Student: Which surface of the target does this minibinder cover?

Tutor: The target is a bacterial MarR family transcriptional regulator. The binder covers a largely hydrophobic face formed by several helices, along with a loop at its edge and some charged residues around the rim. All structures here are computed, and so is every verdict on whether a change helps, harms or maintains binding; nothing is measured.

Student: The target sequence is: MCFAVYAAAHAFGRAYRNLLGRHELTYPQYLVLLVLWEQDGLSVKEIGNRLFLDSGTLTPLLKRLEASGRVRRARDRVDERQVSIFLTPAGEALRGELACIPDEAGGLTGLDVQGRKDLLHDLVTLRLGLQAGLIPE

The starting binder is: SPLTDEQKALIILMLALYIVDQAKESPNPRETFERFLREEGPKFVGPEGQATLAAAKVLFEIWEENQ

Backbone model:
Amino acid sequence: MCFAVYAAAHAFGRAYRNLLGRHELTYPQYLVLLVLWEQDGLSVKEIGNRLFLDSGTLTPLLKRLEASGRVRRARDRVDERQVSIFLTPAGEALRGELACIPDEAGGLTGLDVQGRKDLLHDLVTLRLGLQAGLIPE
Amino acid sequence: SPLTDEQKALIILMLALYIVDQAKESPNPRETFERFLREEGPKFVGPEGQATLAAAKVLFEIWEENQ
Repeated sequence: MCFAVYAAAHAFGRAYRNLLGRHELTYPQYLVLLVLWEQDGLSVKEIGNRLFLDSGTLTPLLKRLEASGRVRRARDRVDERQVSIFLTPAGEALRGELACIPDEAGGLTGLDVQGRKDLLHDLVTLRLGLQAGLIPE
Repeated sequence: SPLTDEQKALIILMLALYIVDQAKESPNPRETFERFLREEGPKFVGPEGQATLAAAKVLFEIWEENQ
């Protein structure tokens, strides 16, 4: 088992946790904002698709973001049963306040954009080898 | 617009680390992690959702072996 792979991933996670903690955001809450900063006004299902999560998992996260004043919910204009999620002015302002997080996390860990992609590749590759050896029938 | 490969990698890694951190901080990390996989794992969708769970498993196993 390569501890170096864990150590790199852990250092990356700690850097993000420290930076996000200053704004009282969890990782999943930050990821919802990241999606909306790219495209506002998405449905709960569309946000879930982009985060690889079932839409039901998102409801508690969105309620907390709404309660903190960072998003608001509105009925979809085409399908009133469907709810769309919009950034508030406070949620949009966080984009500017958090713009440095990818660069700061990269600087703290040495994991730039390519380094993060390489780490994920190594984790997936290691998993396949470990499943062949670590999960006996 | 579709997510870039770099955005996908960030999402997968952060979700995997979140899953592992929640288990590590519980009174019984192994039980908590296994319960999470059983109860919440099906809510992770598509190949990237599976990659998230796979990454979390590797990270948790490495952490546990080094306790």

Each round modifies the best design so far, the baseline. What happens with L17K and K24R?

Tutor: The pair is predicted to be severely damaging, and no reliable complex emerges. In the baseline, binder L17 in the first helix rests against target A9 and Y27, while binder K24 hydrogen-bonds to target Y6. Putting a charge in leucine's nonpolar surroundings is a plausible cause, although the arginine may contribute.

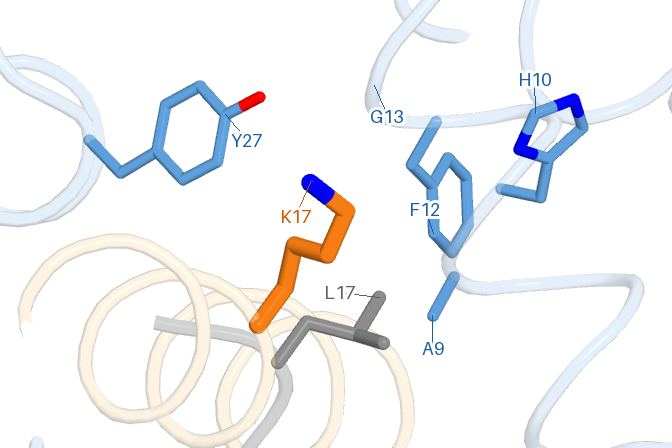
L17K near target A9, F12 and Y27, with the old side chain gray, the new one orange and target residues blue. In every panel, a dashed line is a polar contact in that particular model; a bond that most other predictions lack is treated as absent in the text.

Student: What about K43H, in the second helix?

Tutor: The modelled interface improves, and this becomes the baseline. Lysine already lies against target D54, with a hydrogen bond between their backbones. Histidine keeps that arrangement and adds another hydrogen bond to D54, while binder L15 gains contact with target P28. The compact polar ring seems to suit this loop better than a long, flexible amine.

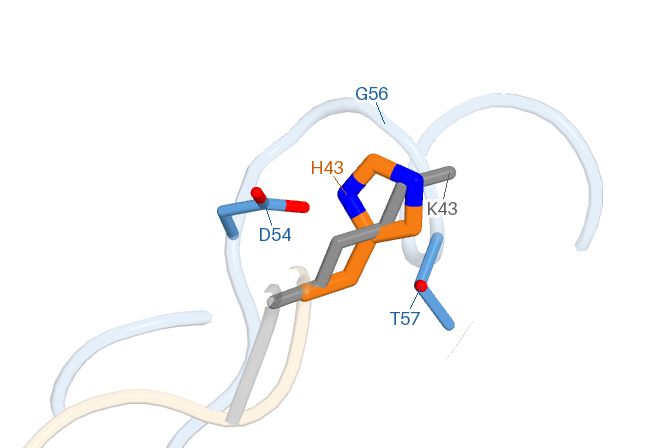
K43H beside target D54, G56 and T57.

Student: And L17Y with W63L?

Tutor: That scores far below the baseline. Tyrosine still touches target A9 and Y27, but trades F12 for H10 and G13. In the third helix, leucine keeps tryptophan's contact with target Y6 and adds H10. Binder M14 and L15 lose target L31 and P28, respectively. The bulky tyrosine may unsettle the first helix, but the loss of tryptophan could matter too.

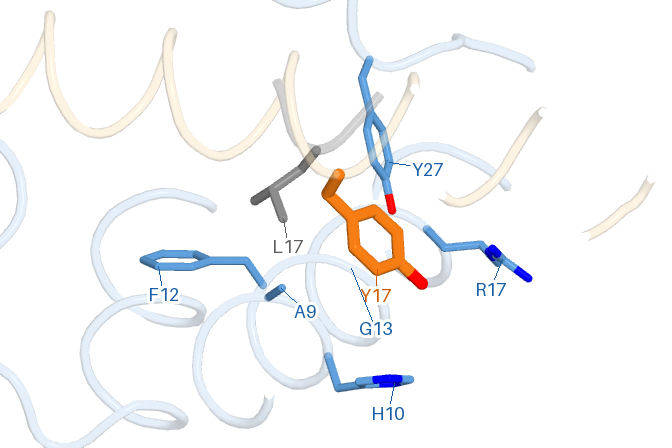
L17Y among target A9, H10, F12, G13 and Y27.

Student: How does I62R fare?

Tutor: It is predicted to be tolerated, with no clear gain, so the baseline stays. Isoleucine, near the end of the third helix, touches target M1 and Y6; arginine keeps only Y6, and contacts elsewhere come and go. This peripheral site probably lets the charged tip reach water.

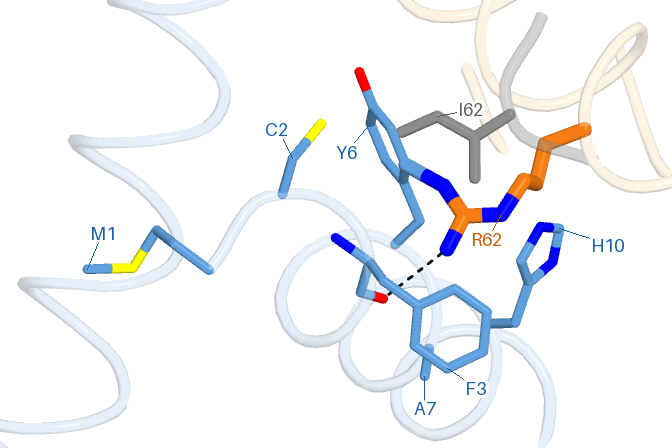
I62R near target M1, F3 and Y6.

Student: What do L59E and E61R do?

Tutor: The modelled interaction gets weaker. Binder L59 nestles against target Y6, A9 and L123, whereas glutamate only grazes Y6 and H10. Position 61 makes no lasting target contact with either residue. That points toward lost hydrophobic packing at 59, without excluding an indirect effect from 61.

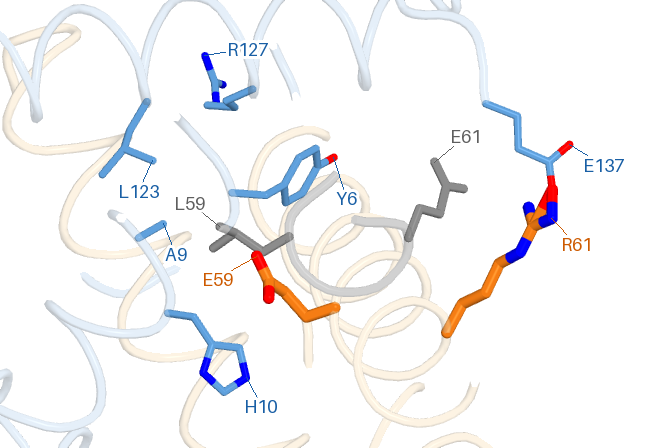
L59E and E61R, with target Y6, A9, H10, L123 and R127.

Student: How about S1A together with Y18L?

Tutor: The modelled interface deteriorates sharply, leaving no dependable binding arrangement. Binder S1, at the chain's tip, only brushes target R50, but binder Y18 lies against target Y27 and P28. Aromatic rings pack well against proline and other rings, so removing this one is the likelier problem.

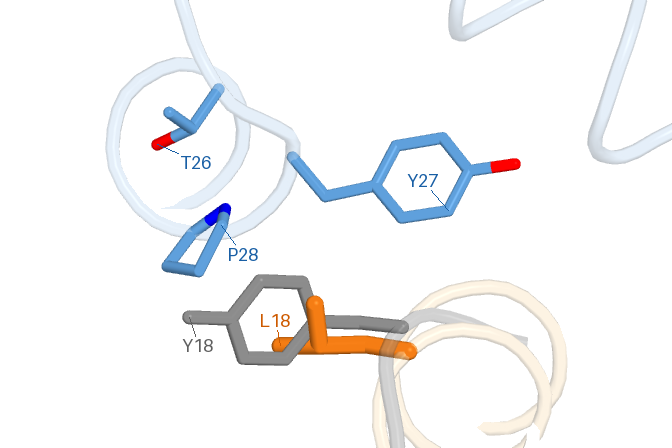
Y18L beside target T26, Y27 and P28.

Student: What is the result for L17A?

Tutor: It is predicted to be strongly damaging. Leucine reaches target A9, F12 and Y27, while alanine retains only Y27, and several other first-helix contacts disappear. This single change shows that position 17 matters. Together with the lysine and tyrosine variants, it suggests a site that needs filling with a medium-sized hydrophobic side chain.

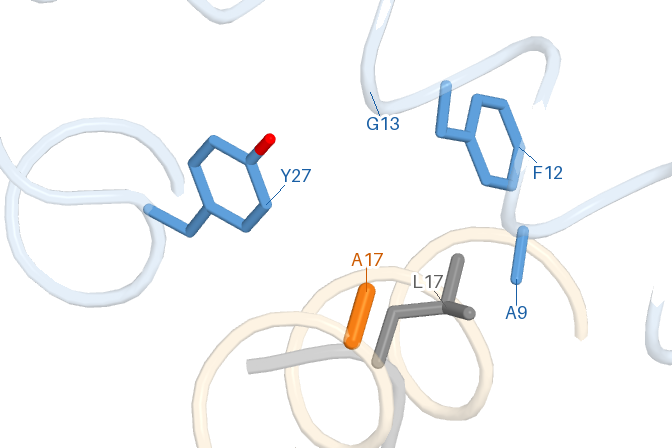
L17A with target A9, F12, G13 and Y27.

Student: And if the changes are Q22K and F44H?

Tutor: The modelled interaction gets stronger, and both enter the baseline. Binder position 22 has no persistent target contact before or after. In the binder's loop, histidine 44 leans on target L53 just as phenylalanine does. Elsewhere, binder E40 gains a hydrogen bond to target T57 and binder Y18 reaches target T26, while binder I12 loses target F52. The changed residues' own contacts don't explain the gain, and neither change can claim it alone.

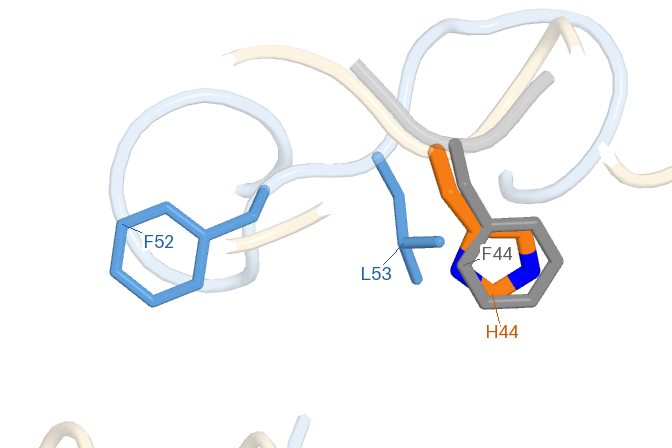
F44H next to target F52 and L53.

Student: Where do Y18F and P42A leave the design?

Tutor: They score far below the baseline, with no convincing complex. Binder Y18 contacts target T26, Y27 and P28, while binder P42 only skims target D54. Phenylalanine keeps the ring, so aromaticity may not be enough, and tyrosine's hydroxyl could matter. Alternatively, replacing the rigid proline may alter the end of the second helix.

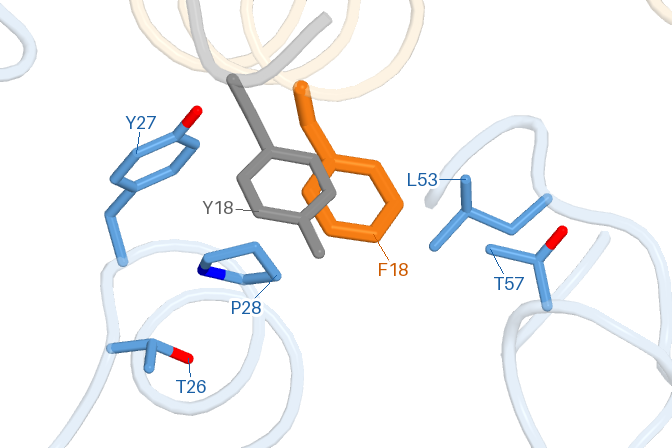
Y18F near target T26, Y27, P28, L53 and T57.

Student: What about H43K combined with W63F?

Tutor: The predicted damage is large, and the binder finds no reliable placement. In the baseline, binder H43 hydrogen-bonds to target D54 and binder W63 rests on target Y6. Lysine at 43 supports a complex in the starting design, so suspicion falls on the smaller ring at 63, or on the combination.

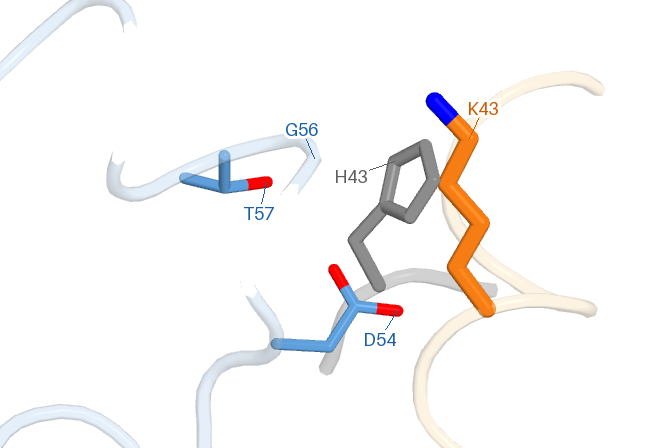
H43K, with the variant overlaid on the earlier design's pose, near target D54, G56 and T57.

Student: How does the binder's A54D turn out?

Tutor: It scores about level with the baseline and isn't kept. Alanine in the third helix touches target R127, and aspartate preserves that contact while adding a salt bridge. However, binder D21 loses a hydrogen bond to target Y27. That loss, or the cost of stripping water from the charges, may offset the new pairing.

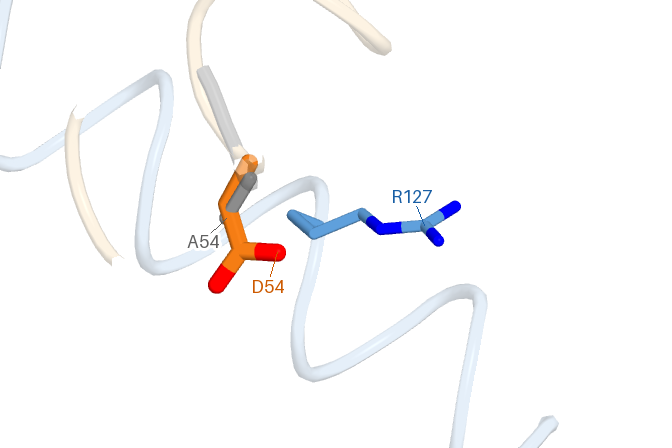
Binder A54D beside target R127.

Student: What comes of L13E and G49F?

Tutor: The modelled interface deteriorates drastically, and no trustworthy complex remains. Binder L13 sits against target R116, L119 and L120, while binder G49 has only a glancing contact with target F52. Despite the nearby arginine, glutamate is probably a poor match for those leucines. Phenylalanine could also crowd the space around 49.

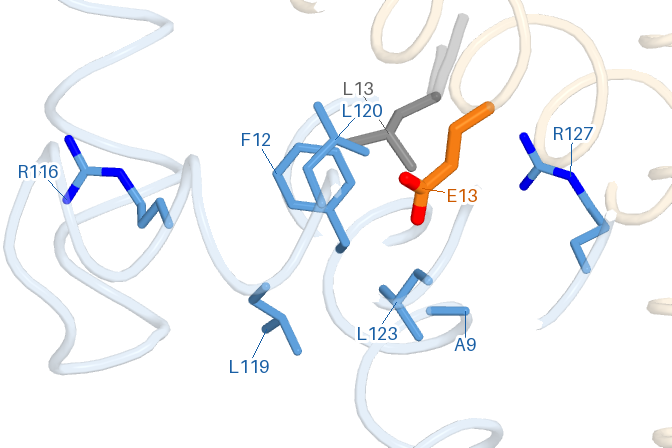
L13E among target F12, R116, L119, L120 and L123.

Student: And A54G in the binder?

Tutor: The modelled interaction gets weaker. Alanine's packing against target R127 gives way to a backbone hydrogen bond. Glycine has no side chain to pack and tends to destabilize helices. Since alanine and aspartate fare similarly, having at least a small side chain here seems to count for more than its charge.

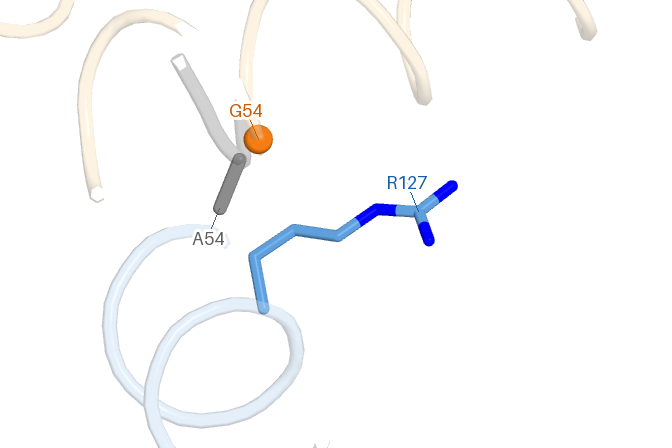
Binder A54G next to target R127.

Student: What happens with H43K and H44F?

Tutor: This is predicted to be damaging. Lysine keeps the backbone bond to target D54 but lacks histidine's additional hydrogen bond, and phenylalanine still contacts target L53. Binder L15 loses L53, and the hydrogen bonds from binder D21 to target Y27 and binder E40 to target T57 vanish. The result fits the earlier gain from H43, but doesn't establish what H44 contributes by itself.

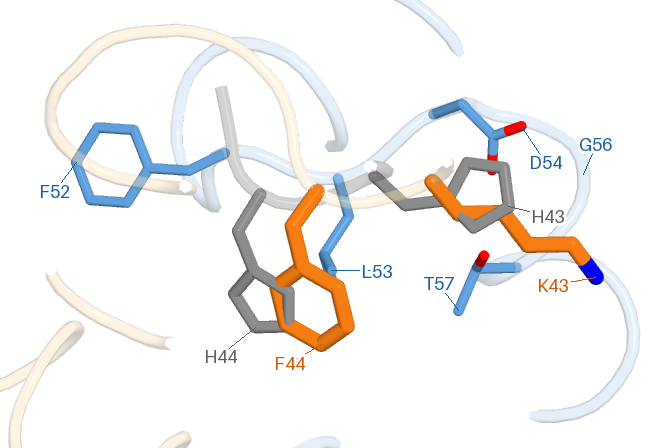
H43K and H44F along target F52, L53, D54, G56 and T57.

Student: How do Q7K and K57W compare with the baseline?

Tutor: They are predicted to be advantageous, and both are carried forward. In the first helix, glutamine 7 hardly reaches target E38, whereas lysine forms a salt bridge with it. In the third, lysine 57 sits against target R127, bringing positive charges together; tryptophan keeps the contact without that repulsion, and its broad ring suits arginine. Binder A9 and L10 also gain target R116, although binder L3 loses target R50 and F52. Either change, or both, could supply the benefit.

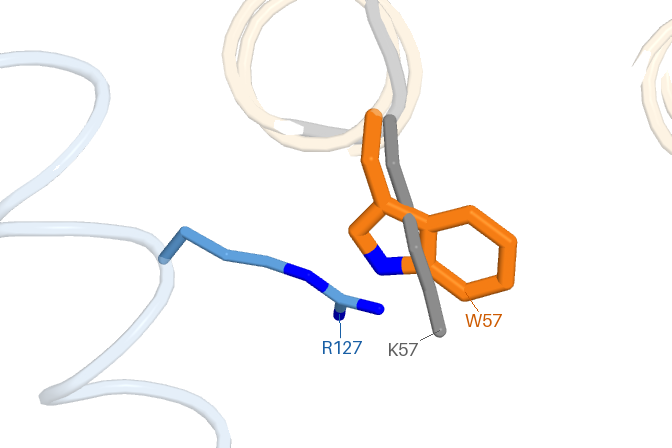
K57W beside target R127.

Student: What does the binder's L3F do?

Tutor: It is predicted to be tolerated but brings no real advantage, so leucine stays. Leucine only brushes target E38. Phenylalanine settles against target L34, V35, E38 and R50, and its backbone hydrogen-bonds to E38, while binder E6 loses target V113. The contacts don't explain the flat result: a fuller interface need not mean stronger predicted binding.

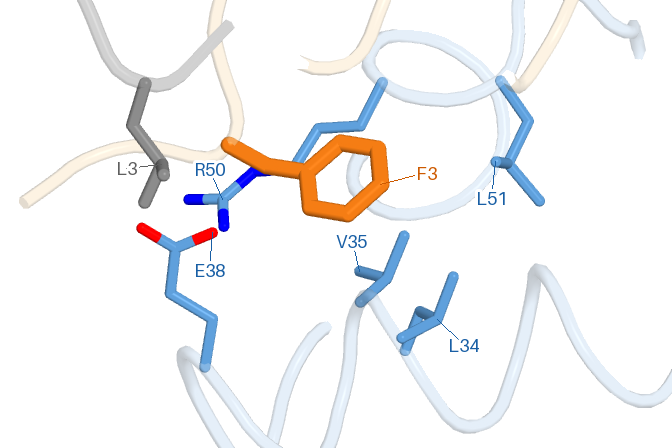
L3F, with the old binder overlaid on the new pose, near target L34, V35, E38 and R50.

Student: And I11L with V45Y?

Tutor: That scores far below the baseline and yields no credible complex. Binder I11 fits against target L31, L51 and F52. Binder V45, in the loop, touches target F52 and L53 and shares a backbone hydrogen bond with F52. Tyrosine may be too large to preserve that close approach, and leucine's different branching could also spoil the fit at 11.

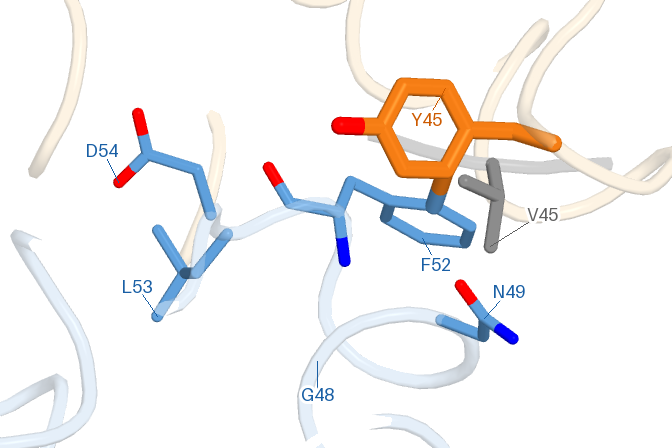
V45Y near target N49, F52, L53 and D54.

Student: What about E48Y and W57F?

Tutor: The modelled interface deteriorates severely, with no well-defined placement for the binder. In the baseline, binder E48 lies against target F52 and binder W57 against target R127. Tyrosine may crowd F52, and phenylalanine offers arginine a smaller face, but the old contacts can't tell us which is responsible.

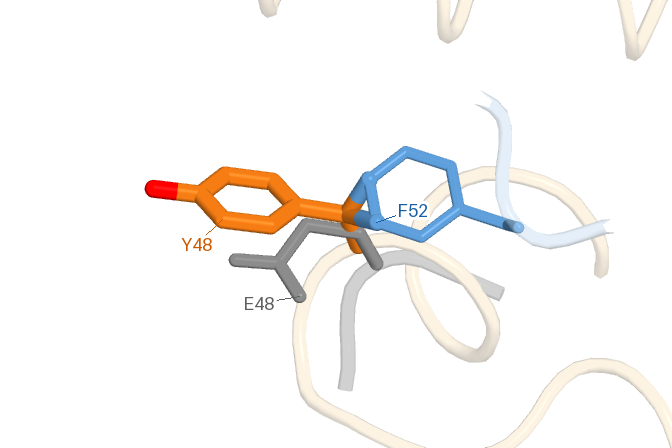
E48Y beside target F52.

Student: Which design is best overall?

Tutor: The one carrying Q7K, Q22K, K43H, F44H and K57W. It scores far above the starting binder, and its interface is predicted with confidence.

Its sequence is: SPLTDEKKALIILMLALYIVDKAKESPNPRETFERFLREEGPHHVGPEGQATLAAAWVLFEIWEENQ

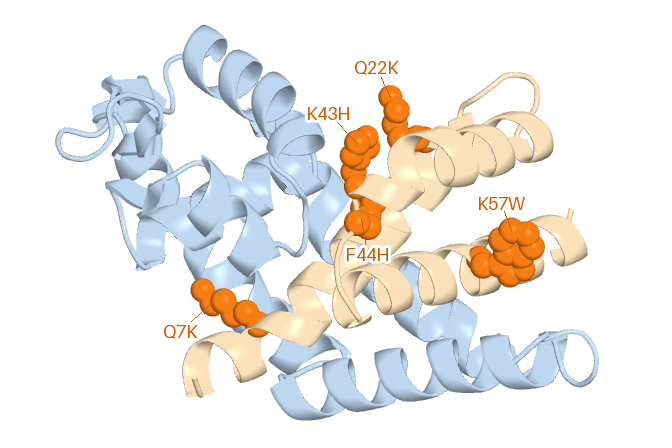
The whole final complex, with the target pale blue, the binder pale orange and side chains that differ from the start as orange spheres.

Student: So what does this target want from a binder?

Tutor: The predictions favor a closely fitting hydrophobic core on the first helix. Binder L10, I11, L13, M14 and L15 cover target F12, Y16, L31, F52 and L120. Position 17 prefers leucine against target F12 and Y27, the clearest single-change evidence for the core. Tyrosine at 18 against target P28, leucine at 59 against target L123 and tryptophan at 63 against target Y6 also look worth keeping, though that evidence comes from paired changes.

Along the target's loop, they favor histidine at binder 43 for hydrogen bonding to target D54, with H44 and a compact V45 lying against target L53. At the rim, they favor binder K7 facing target E38 together with binder W57 on target R127, and alanine or aspartate at binder 54. Binder positions 3 and 62 allow some freedom.

The predictions argue against shrinking binder 17 to alanine or binder 54 to glycine. More tentatively, they discourage charges at binder 13, 17 and 59, and bulky rings at binder 17, 45, 48 and 49.